Interviewer: The surface in question is a patch of strands with a short helix beside it, oily in places and dotted with charges of both signs. It belongs to the CPXCG motif-containing cysteine-rich protein from Bacteroidales, and the binder covering it is an antibody Fv, a heavy and a light variable domain. Here are the two molecules.

Target sequence: MAQIYLIRCPECNKKYECIKGILVSECNLDPIPEERLEESPAICPHCGHKLSLQDEGSEQYIEMFFLAD

Starting design: VH: QVQLQQPGTDLVKPGASVKLSCKASGYDFTFASIHWVKQRPGQGLEWIGNIYPYNGEINQNEKFKNKATLTVDKSSSTAYMHLSSLTSEDSAVYYCAIDYYKSNYWGQGTTLTVSS VL: DIVMTQSQKFMSTSVGDRVSVTCKASQNVDSYVAWYQQKPGQSPKALIYSASRRMSGVPDRFTGSGSGTDFTLTISDVQSEDLTEYFCEQHFIYPTTFGGGTKLEIK

Folding the sequences together gives this model.
Amino acid sequence: MAQIYLIRCPECNKKYECIKGILVSECNLDPIPEERLEESPAICPHCGHKLSLQDEGSEQYIEMFFLAD
Amino acid sequence: QVQLQQPGTDLVKPGASVKLSCKASGYDFTFASIHWVKQRPGQGLEWIGNIYPYNGEINQNEKFKNKATLTVDKSSSTAYMHLSSLTSEDSAVYYCAIDYYKSNYWGQGTTLTVSS
Amino acid sequence: DIVMTQSQKFMSTSVGDRVSVTCKASQNVDSYVAWYQQKPGQSPKALIYSASRRMSGVPDRFTGSGSGTDFTLTISDVQSEDLTEYFCEQHFIYPTTFGGGTKLEIK
Repeated sequence: MAQIYLIRCPECNKKYECIKGILVSECNLDPIPEERLEESPAICPHCGHKLSLQDEGSEQYIEMFFLAD
Repeated sequence: QVQLQQPGTDLVKPGASVKLSCKASGYDFTFASIHWVKQRPGQGLEWIGNIYPYNGEINQNEKFKNKATLTVDKSSSTAYMHLSSLTSEDSAVYYCAIDYYKSNYWGQGTTLTVSS
Repeated sequence: DIVMTQSQKFMSTSVGDRVSVTCKASQNVDSYVAWYQQKPGQSPKALIYSASRRMSGVPDRFTGSGSGTDFTLTISDVQSEDLTEYFCEQHFIYPTTFGGGTKLEIK
């Protein structure tokens, strides 16, 4: 199951949703394993800023998360 | 149980200052930004700002930059909002709130009355 | 700042009806609108985030829709406890801003 993260971009301060994780049919992990987060940074669709969700302090930019249905 | 505890009321005189508190429990205090919201009858809800307790980073509504100062005390898991130079316009209910995982949590609010 | 407008301050409805509360943003907010319920003497309660994502524990009769500037909260099969006040909020960019509210009343 994929997780949907509500992210605030550190550069432009606009929010966006970022989908990270394994497709539901392959694995239902809650939350998504951390190694997958590091391999696929969040990319702001508004300004292109790359946010590594494993970096210290990056949690402040994760406003909320949801499970994809 | 995530909880945000606020004092129910506070009464202050015009021109004074007040420090409103929001004590968090039931989660890791450093992992969620604490938001402050003002509610006046007829004026609706106004976002004042937030603070990220891990590193103290603040985002604040420009309207409140000279009115409200946000701080945290990590050792007591408490967020504070200092309101200065109080006028009748500051009489309101003040909420603290967080988003944590898939849920949104609010304190019960502090009713601030500024009265001569 | 982005202005959120709820053009109807009051709406009359009956238990069992379907009612829609609307909210308009002064500029594009993509899908980043939340809906809150507030009962008298209580703090707000989030119902919907990101236009259509229902929060945990919120009944299925609450649905959200819209994108861009026009957003709707629909309540099907209205219950007596739903006859209270609803606010929209854009959470796209700081400062986050709220609509003025819509109070649902018994017809």

Interviewer: What does the antibody rest on?

Designer: The light chain, L:, lies along the target strand holding Lys14, Lys15 and Glu17, and reaches Ile4, Leu6 and Arg8. The heavy chain, H:, covers the helix residues Glu59 and Gln60 and reaches the strand at Met64 and Phe65. Numbering simply runs along each chain. All of this, poses and binding effects alike, is computed; nothing here has been measured.

Interviewer: Take the first candidate, L:I93D. What is at stake?

Designer: L:Ile93 sits in CDR-L3, just grazing the target's Cys12, Asn13 and Lys14. With aspartate there, the candidate is less likely to bind, by the model, so the starting design stays the best design so far. The model can't place the new side chain reliably. Perhaps a charged group suits this spot less well than an oily one, even with Lys14 nearby.

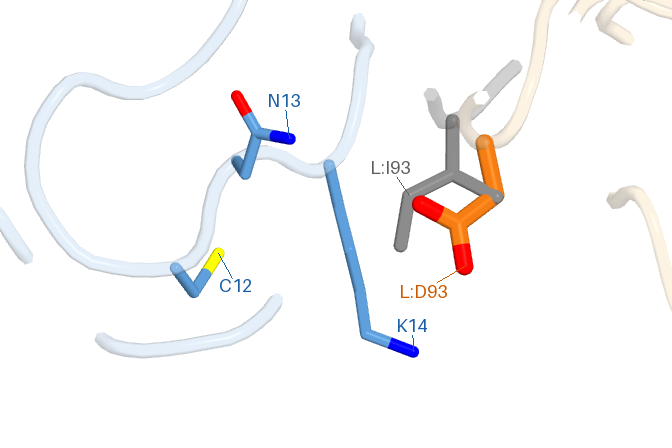
Close-up of L:I93D, with the old side chain in gray, the new one in orange and target residues Cys12, Asn13 and Lys14 in blue. The close-ups each come from a single predicted structure, whose polar contacts are dashed; the description keeps to bonds found in a majority of the models.

Interviewer: Next come three arginines at once, H:Y52R/L:S50R/L:Y94R.

Designer: H:Tyr52, in CDR-H2, packs against Glu59 and Gln60 and hydrogen-bonds to the backbone of Gln60. L:Ser50 hydrogen-bonds to Glu17. L:Tyr94 lies over Arg8 and Lys15 and hydrogen-bonds to Glu63. Predicted binding is weaker with the trio, and it is dropped. None of the arginines gets a dependable position. At L:94, a positive charge beside Arg8 and Lys15 may be unwelcome, but the three mutations can't be separated.

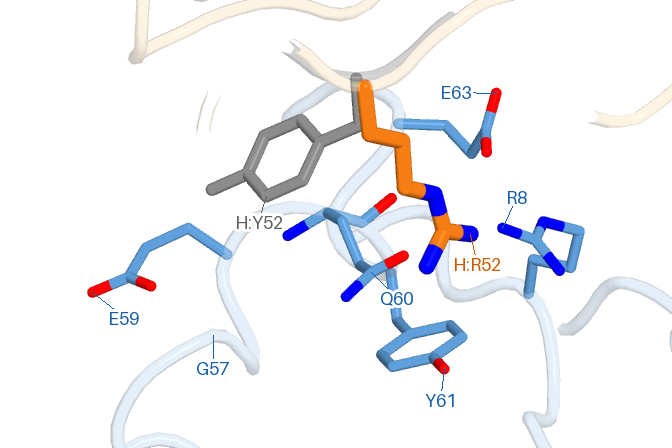
Close-up of H:Y52R, laid onto the earlier design's pose, with target residues Arg8, Gly57, Glu59, Gln60, Tyr61 and Glu63.

Interviewer: And L:R53N, on its own?

Designer: L:Arg53, in CDR-L2, packs on Ile4 and Phe66 and forms a salt bridge with Glu17. The asparagine candidate is less likely to bind, by the model, and the best design so far is unchanged. The new side chain has no trustworthy placement. Asparagine is shorter and uncharged, so it can't replace that salt bridge, which probably accounts for at least part of the loss.

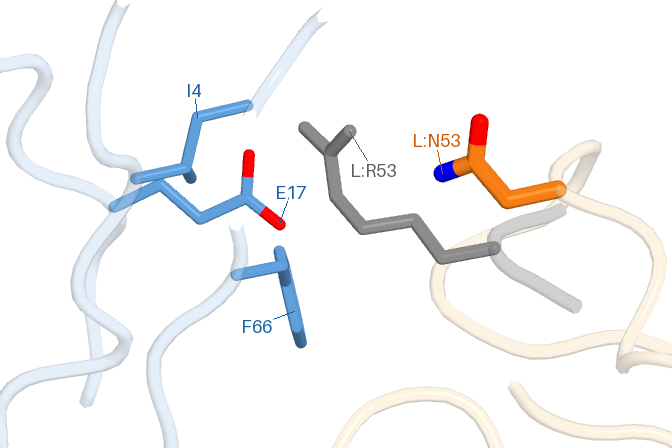
Close-up of L:R53N, with target residues Ile4, Glu17 and Phe66.

Interviewer: H:F31S swaps a large ring for a small polar group. What does the ring do?

Designer: Nothing steady at the interface: H:Phe31, in CDR-H1, has no lasting target contact. Yet predicted binding is stronger with serine, and H:F31S is carried forward. The serine has no steady contact either, so the contacts don't explain the gain. One possibility is that an oily ring without a partner is better replaced by something polar.

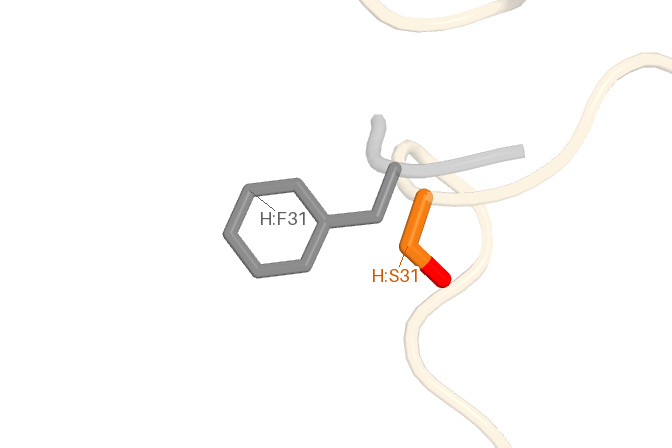
Close-up of H:F31S, where no target residue is close enough to be drawn.

Interviewer: With that serine in place, consider H:Y101L.

Designer: H:Tyr101, in CDR-H3, packs on Phe65. Leucine leaves the candidate less likely to bind, by the model, so tyrosine stays. Leucine still packs on Phe65, and the two backbones even pair there, while L:Arg53 now also packs on Glu17. The contact list therefore doesn't show the cost; losing an aromatic ring beside Phe65 may be part of it.

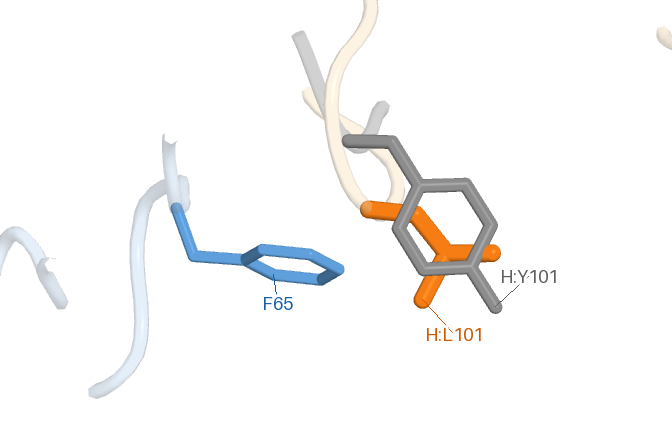
Close-up of H:Y101L, with target residue Phe65.

Interviewer: The same leucine then appears in company: H:Y101L/L:Y32F/L:F92L.

Designer: L:Tyr32, in CDR-L1, packs on Leu6, Lys15, Tyr16 and Glu17 and hydrogen-bonds to the backbone of Glu17. L:Phe92, in CDR-L3, packs on Lys14 and His46, and its backbone pairs with that of Lys15. Predicted binding is weaker, and the trio is set aside. L:Phe32 keeps the packing but, lacking the hydroxyl, loses the hydrogen bond. L:Leu92 keeps only the backbone pairing, though L:Ile93 now packs on Lys14. H:Leu101 still meets Phe65, and since it already loses alone, the other two can't be judged here.

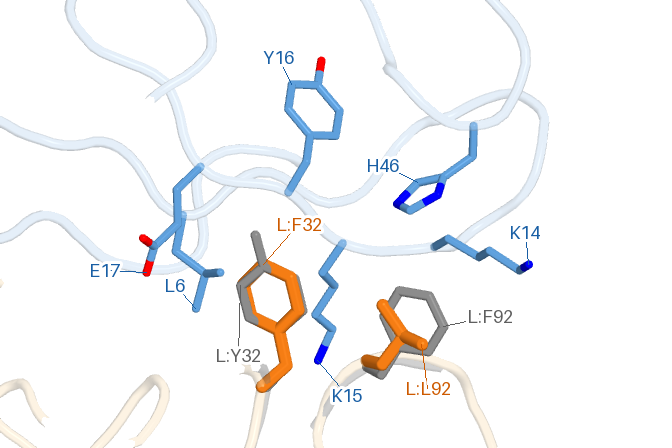
Close-up of L:Y32F and L:F92L, with target residues Leu6, Lys14, Lys15, Tyr16, Glu17 and His46.

Interviewer: What of H:N55D/H:Y101S/L:F92Y?

Designer: H:Asn55 only brushes Gln60, while H:Tyr101 and L:Phe92 hold Phe65 and the Lys14–His46 area, as before. This candidate is far less likely to bind, by the model, and nothing is kept. All three new side chains lack a reliable position. Serine is too small to replace the tyrosine ring over Phe65, which may contribute, but the blame can't be divided.

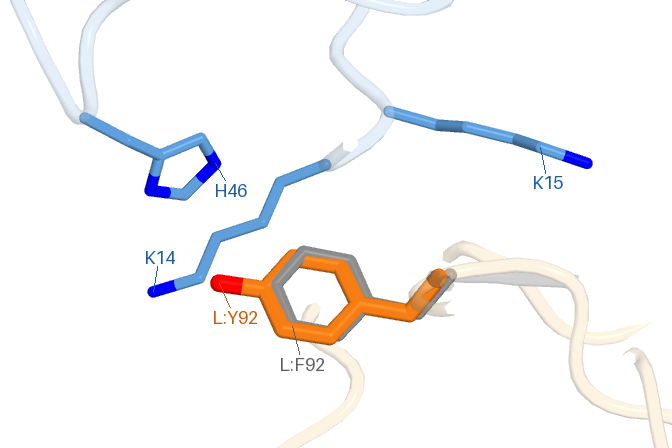
Close-up of L:F92Y, laid onto the earlier design's pose, with target residues Lys14, Lys15 and His46.

Interviewer: Then H:D99Y/H:Y101D/L:Y94F.

Designer: H:Asp99 packs on Met64, H:Tyr101 on Phe65, and L:Tyr94 on Arg8 and Lys15 with a hydrogen bond to Glu63. Predicted binding is much weaker, so the best design so far stands. Again the model finds no settled place for any replacement. Putting a charge where a ring faced oily Phe65 is a plausible fault, though not one this trio isolates.

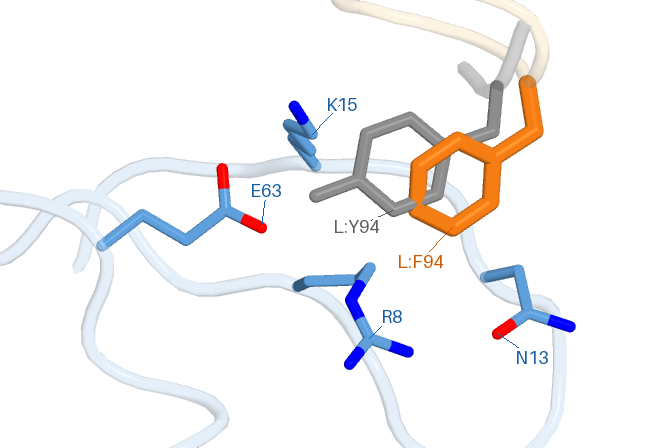
Close-up of L:Y94F, laid onto the earlier design's pose, with target residues Arg8, Asn13, Lys15 and Glu63.

Interviewer: H:Y52F/L:Y49P/L:F92W touches both chains too.

Designer: H:Tyr52 packs on Glu59 and Gln60, L:Tyr49, a framework residue, on Met64 and Phe66, and L:Phe92 on Lys14 and His46. The result is a candidate far less likely to bind, by the model, and it is discarded. None of the new side chains is placed with confidence. Proline can't supply the aromatic surface that L:Tyr49 offers Met64 and Phe66, a likely but unproven share of the damage.

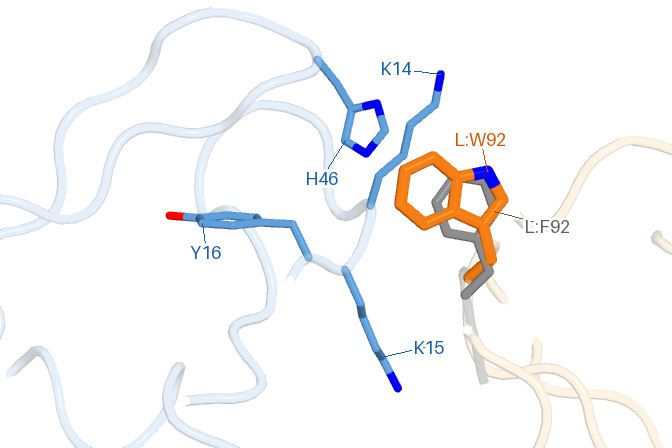
Close-up of L:F92W, laid onto the earlier design's pose, with target residues Lys14, Lys15, Tyr16 and His46.

Interviewer: H:D99N is a much smaller change.

Designer: It keeps the shape and removes the charge. H:Asp99 packs on Met64 and, in the starting pose, also sits near the target's Glu63. With asparagine, predicted binding is stronger, and H:D99N joins H:F31S in the best design so far. Asparagine packs on Met64 just as aspartate does. The likely gain is one negative charge fewer near Glu63.

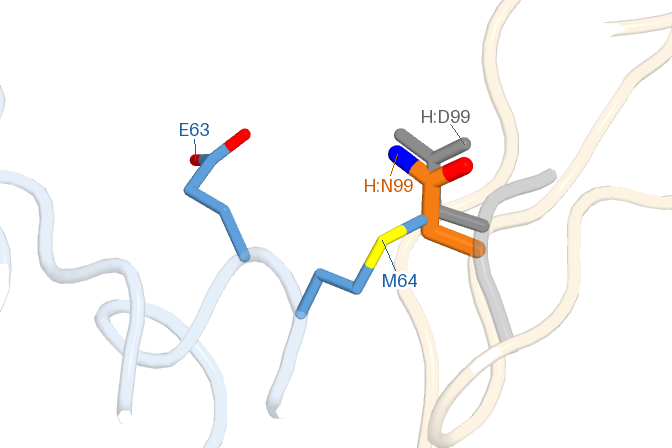
Close-up of H:D99N, with target residues Glu63 and Met64.

Interviewer: Now L:F92L by itself.

Designer: Here L:Phe92 packs on Lys14, Lys15 and His46, besides its backbone pairing with Lys15. Leucine makes the candidate less likely to bind, by the model, and phenylalanine remains. The backbone pairing survives and L:Ile93 picks up packing on Lys14, but the side chain's own packing is gone. The smaller, non-aromatic group probably covers this area less well.

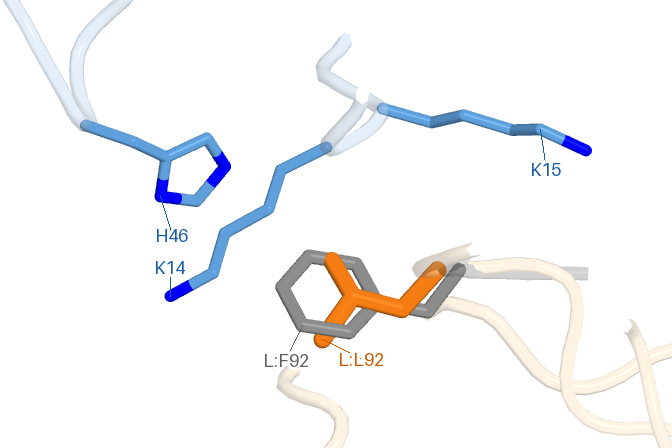
Close-up of L:F92L, with target residues Lys14, Lys15 and His46.

Interviewer: H:Y101L/L:Y32F/L:F92L returns, now with H:Asn99 present.

Designer: The old residues play their familiar parts: H:Tyr101 on Phe65, L:Tyr32 across Leu6 to Glu17 with its hydrogen bond, L:Phe92 on Lys14, Lys15 and His46. Predicted binding is weaker once more, and the trio is not adopted. The contacts change as they did before. Since the leucines at H:101 and L:92 each lose alone, L:Y32F remains unjudged.

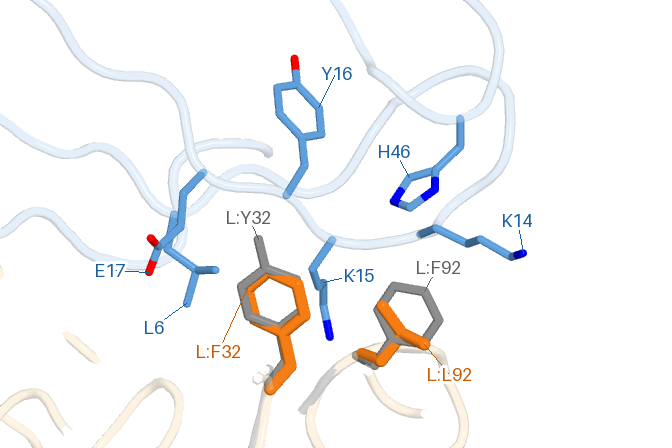
Close-up of L:Y32F and L:F92L, with target residues Leu6, Lys14, Lys15, Tyr16, Glu17 and His46.

Interviewer: L:Y32F also comes with different partners, in H:G56D/H:K102D/L:Y32F.

Designer: H:Gly56 has no steady contact, H:Lys102 packs on Phe66, and L:Tyr32 is as described. This candidate is more likely to bind, by the model, and all three mutations are carried forward. H:Asp102 still packs on Phe66 and H:Asp56 touches nothing steadily. L:Phe32 keeps its packing without the hydrogen bond, and L:Ser50 loses its own to Glu17. The contacts show losses rather than gains, so they don't explain the improvement or say which mutation brings it.

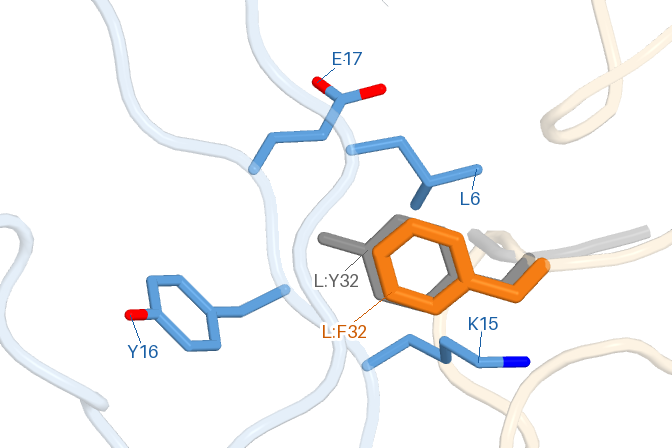
Close-up of L:Y32F, with target residues Leu6, Lys15, Tyr16 and Glu17.

Interviewer: On top of those, H:D28T/H:Y52G/L:T96E.

Designer: H:Asp28 and L:Thr96 have no steady contact, while H:Tyr52 packs on Glu59 and Gln60. Predicted binding is stronger, and the three are kept. L:Glu96 forms a salt bridge with Lys15, although it also sits near the like-charged Glu63. H:Gly52 merely skims Gln60, but H:Ser31 now packs on and hydrogen-bonds to Glu59, and H:Tyr54 packs on Gly57. Lost are hydrogen bonds from H:Tyr54 to Glu56 and L:Tyr94 to Glu63, and H:Asp102's packing on Phe66. The new salt bridge is a reasonable candidate for the gain, but no variant isolates it.

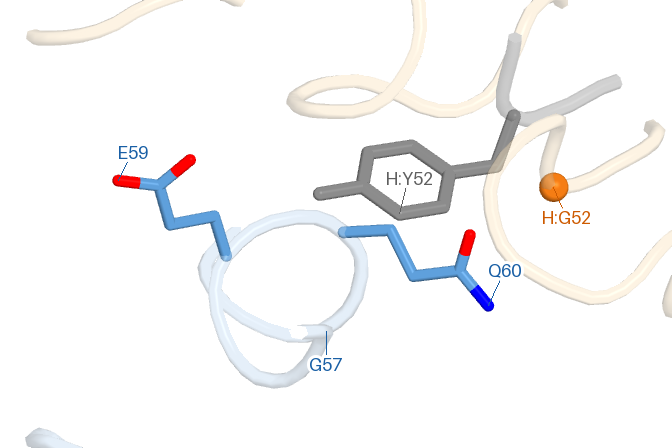
Close-up of H:Y52G, with target residues Gly57, Glu59 and Gln60.

Interviewer: H:G52Y/H:Y101L/L:F92L restores the tyrosine at H:52. What follows?

Designer: H:Gly52 only skims Gln60, H:Tyr101 pairs backbones with Phe65, and L:Phe92 holds its usual patch. The candidate is less likely to bind, by the model, and the glycine stays. H:Tyr52 regains packing on Gln60 and a hydrogen bond to its backbone, but H:Ser31 loses its packing on Glu59, and H:Tyr54 its packing on Glu56 and Gly57. L:Leu92 again keeps only the backbone pairing. Both leucines lose when tried alone, so H:G52Y can't be blamed.

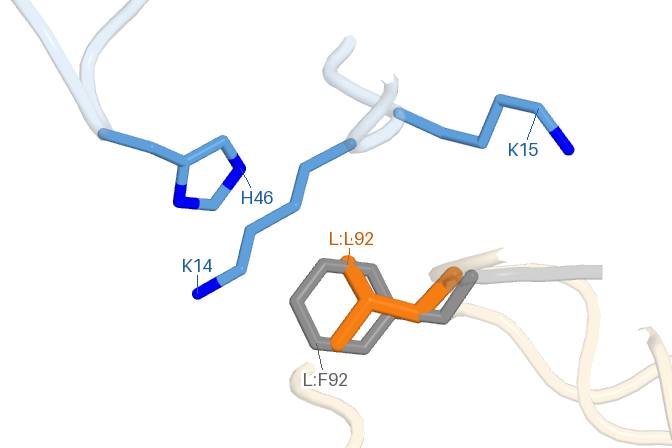
Close-up of L:F92L, with target residues Lys14, Lys15 and His46.

Interviewer: And H:Y54F/H:N99K/L:S50N?

Designer: H:Tyr54 packs on Glu56 and Gly57, and its backbone hydrogen-bonds to Gln60. H:Asn99 packs on Met64, and L:Ser50 hydrogen-bonds to Glu17. Predicted binding is about the same, so the best design so far is retained. H:Phe54 keeps every one of those contacts. H:Lys99 gains a salt bridge with Glu63 but sits near the like-charged Lys15. L:Asn50 packs on Leu6 instead of bonding to Glu17, while L:Phe32 and L:His91 lose packing on Leu6. Gains and losses may roughly cancel.

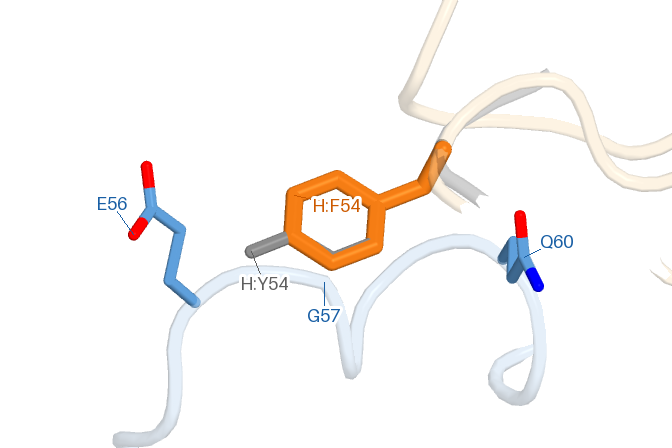
Close-up of H:Y54F, with target residues Glu56, Gly57 and Gln60.

Interviewer: Which design stands at the end?

Designer: The one carrying H:D28T/H:F31S/H:Y52G/H:G56D/H:D99N/H:K102D and L:Y32F/L:T96E. By the model it is far more likely to bind than the starting design.

Final design: VH: QVQLQQPGTDLVKPGASVKLSCKASGYTFTSASIHWVKQRPGQGLEWIGNIGPYNDEINQNEKFKNKATLTVDKSSSTAYMHLSSLTSEDSAVYYCAINYYDSNYWGQGTTLTVSS VL: DIVMTQSQKFMSTSVGDRVSVTCKASQNVDSFVAWYQQKPGQSPKALIYSASRRMSGVPDRFTGSGSGTDFTLTISDVQSEDLTEYFCEQHFIYPETFGGGTKLEIK

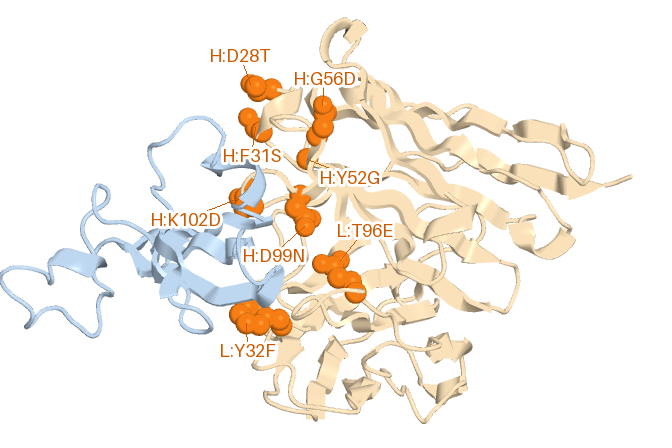
The whole final complex, with the target in pale blue, the binder in pale orange and the side chains that differ from the start as orange spheres.

Interviewer: So what does this target want from a binder?

Designer: The predictions favor a light chain that follows the Lys15 strand closely. L:92 wants phenylalanine: leucine loses alone, and tyrosine and tryptophan appear only in groups that lose badly. L:53 wants arginine, for Glu17 and the oily Ile4 and Phe66. L:32 needs a ring, but its hydroxyl seems dispensable. L:93 is better oily than negatively charged. Tyrosine at L:49 and L:94 looks worth keeping, though their replacements were only tried in groups. Glutamate at L:96 is promising beside Lys15, with the same reservation.

On the heavy chain, H:101 wants tyrosine against Phe65; leucine loses alone, and serine and aspartate fail in company. H:99 favors neutral asparagine over aspartate near Glu63, while lysine there brings no clear benefit. H:31 does better with serine than with phenylalanine. H:54 keeps its contacts with either tyrosine or phenylalanine, and H:52 tolerates glycine in a winning group, so a large ring there isn't essential.

What to avoid, then, is negative charge near Glu63 without a positive partner such as Lys15, the loss of the rings at L:92 and H:101, and the loss of the positive charge facing Glu17. Whether any of these designs really binds remains unknown.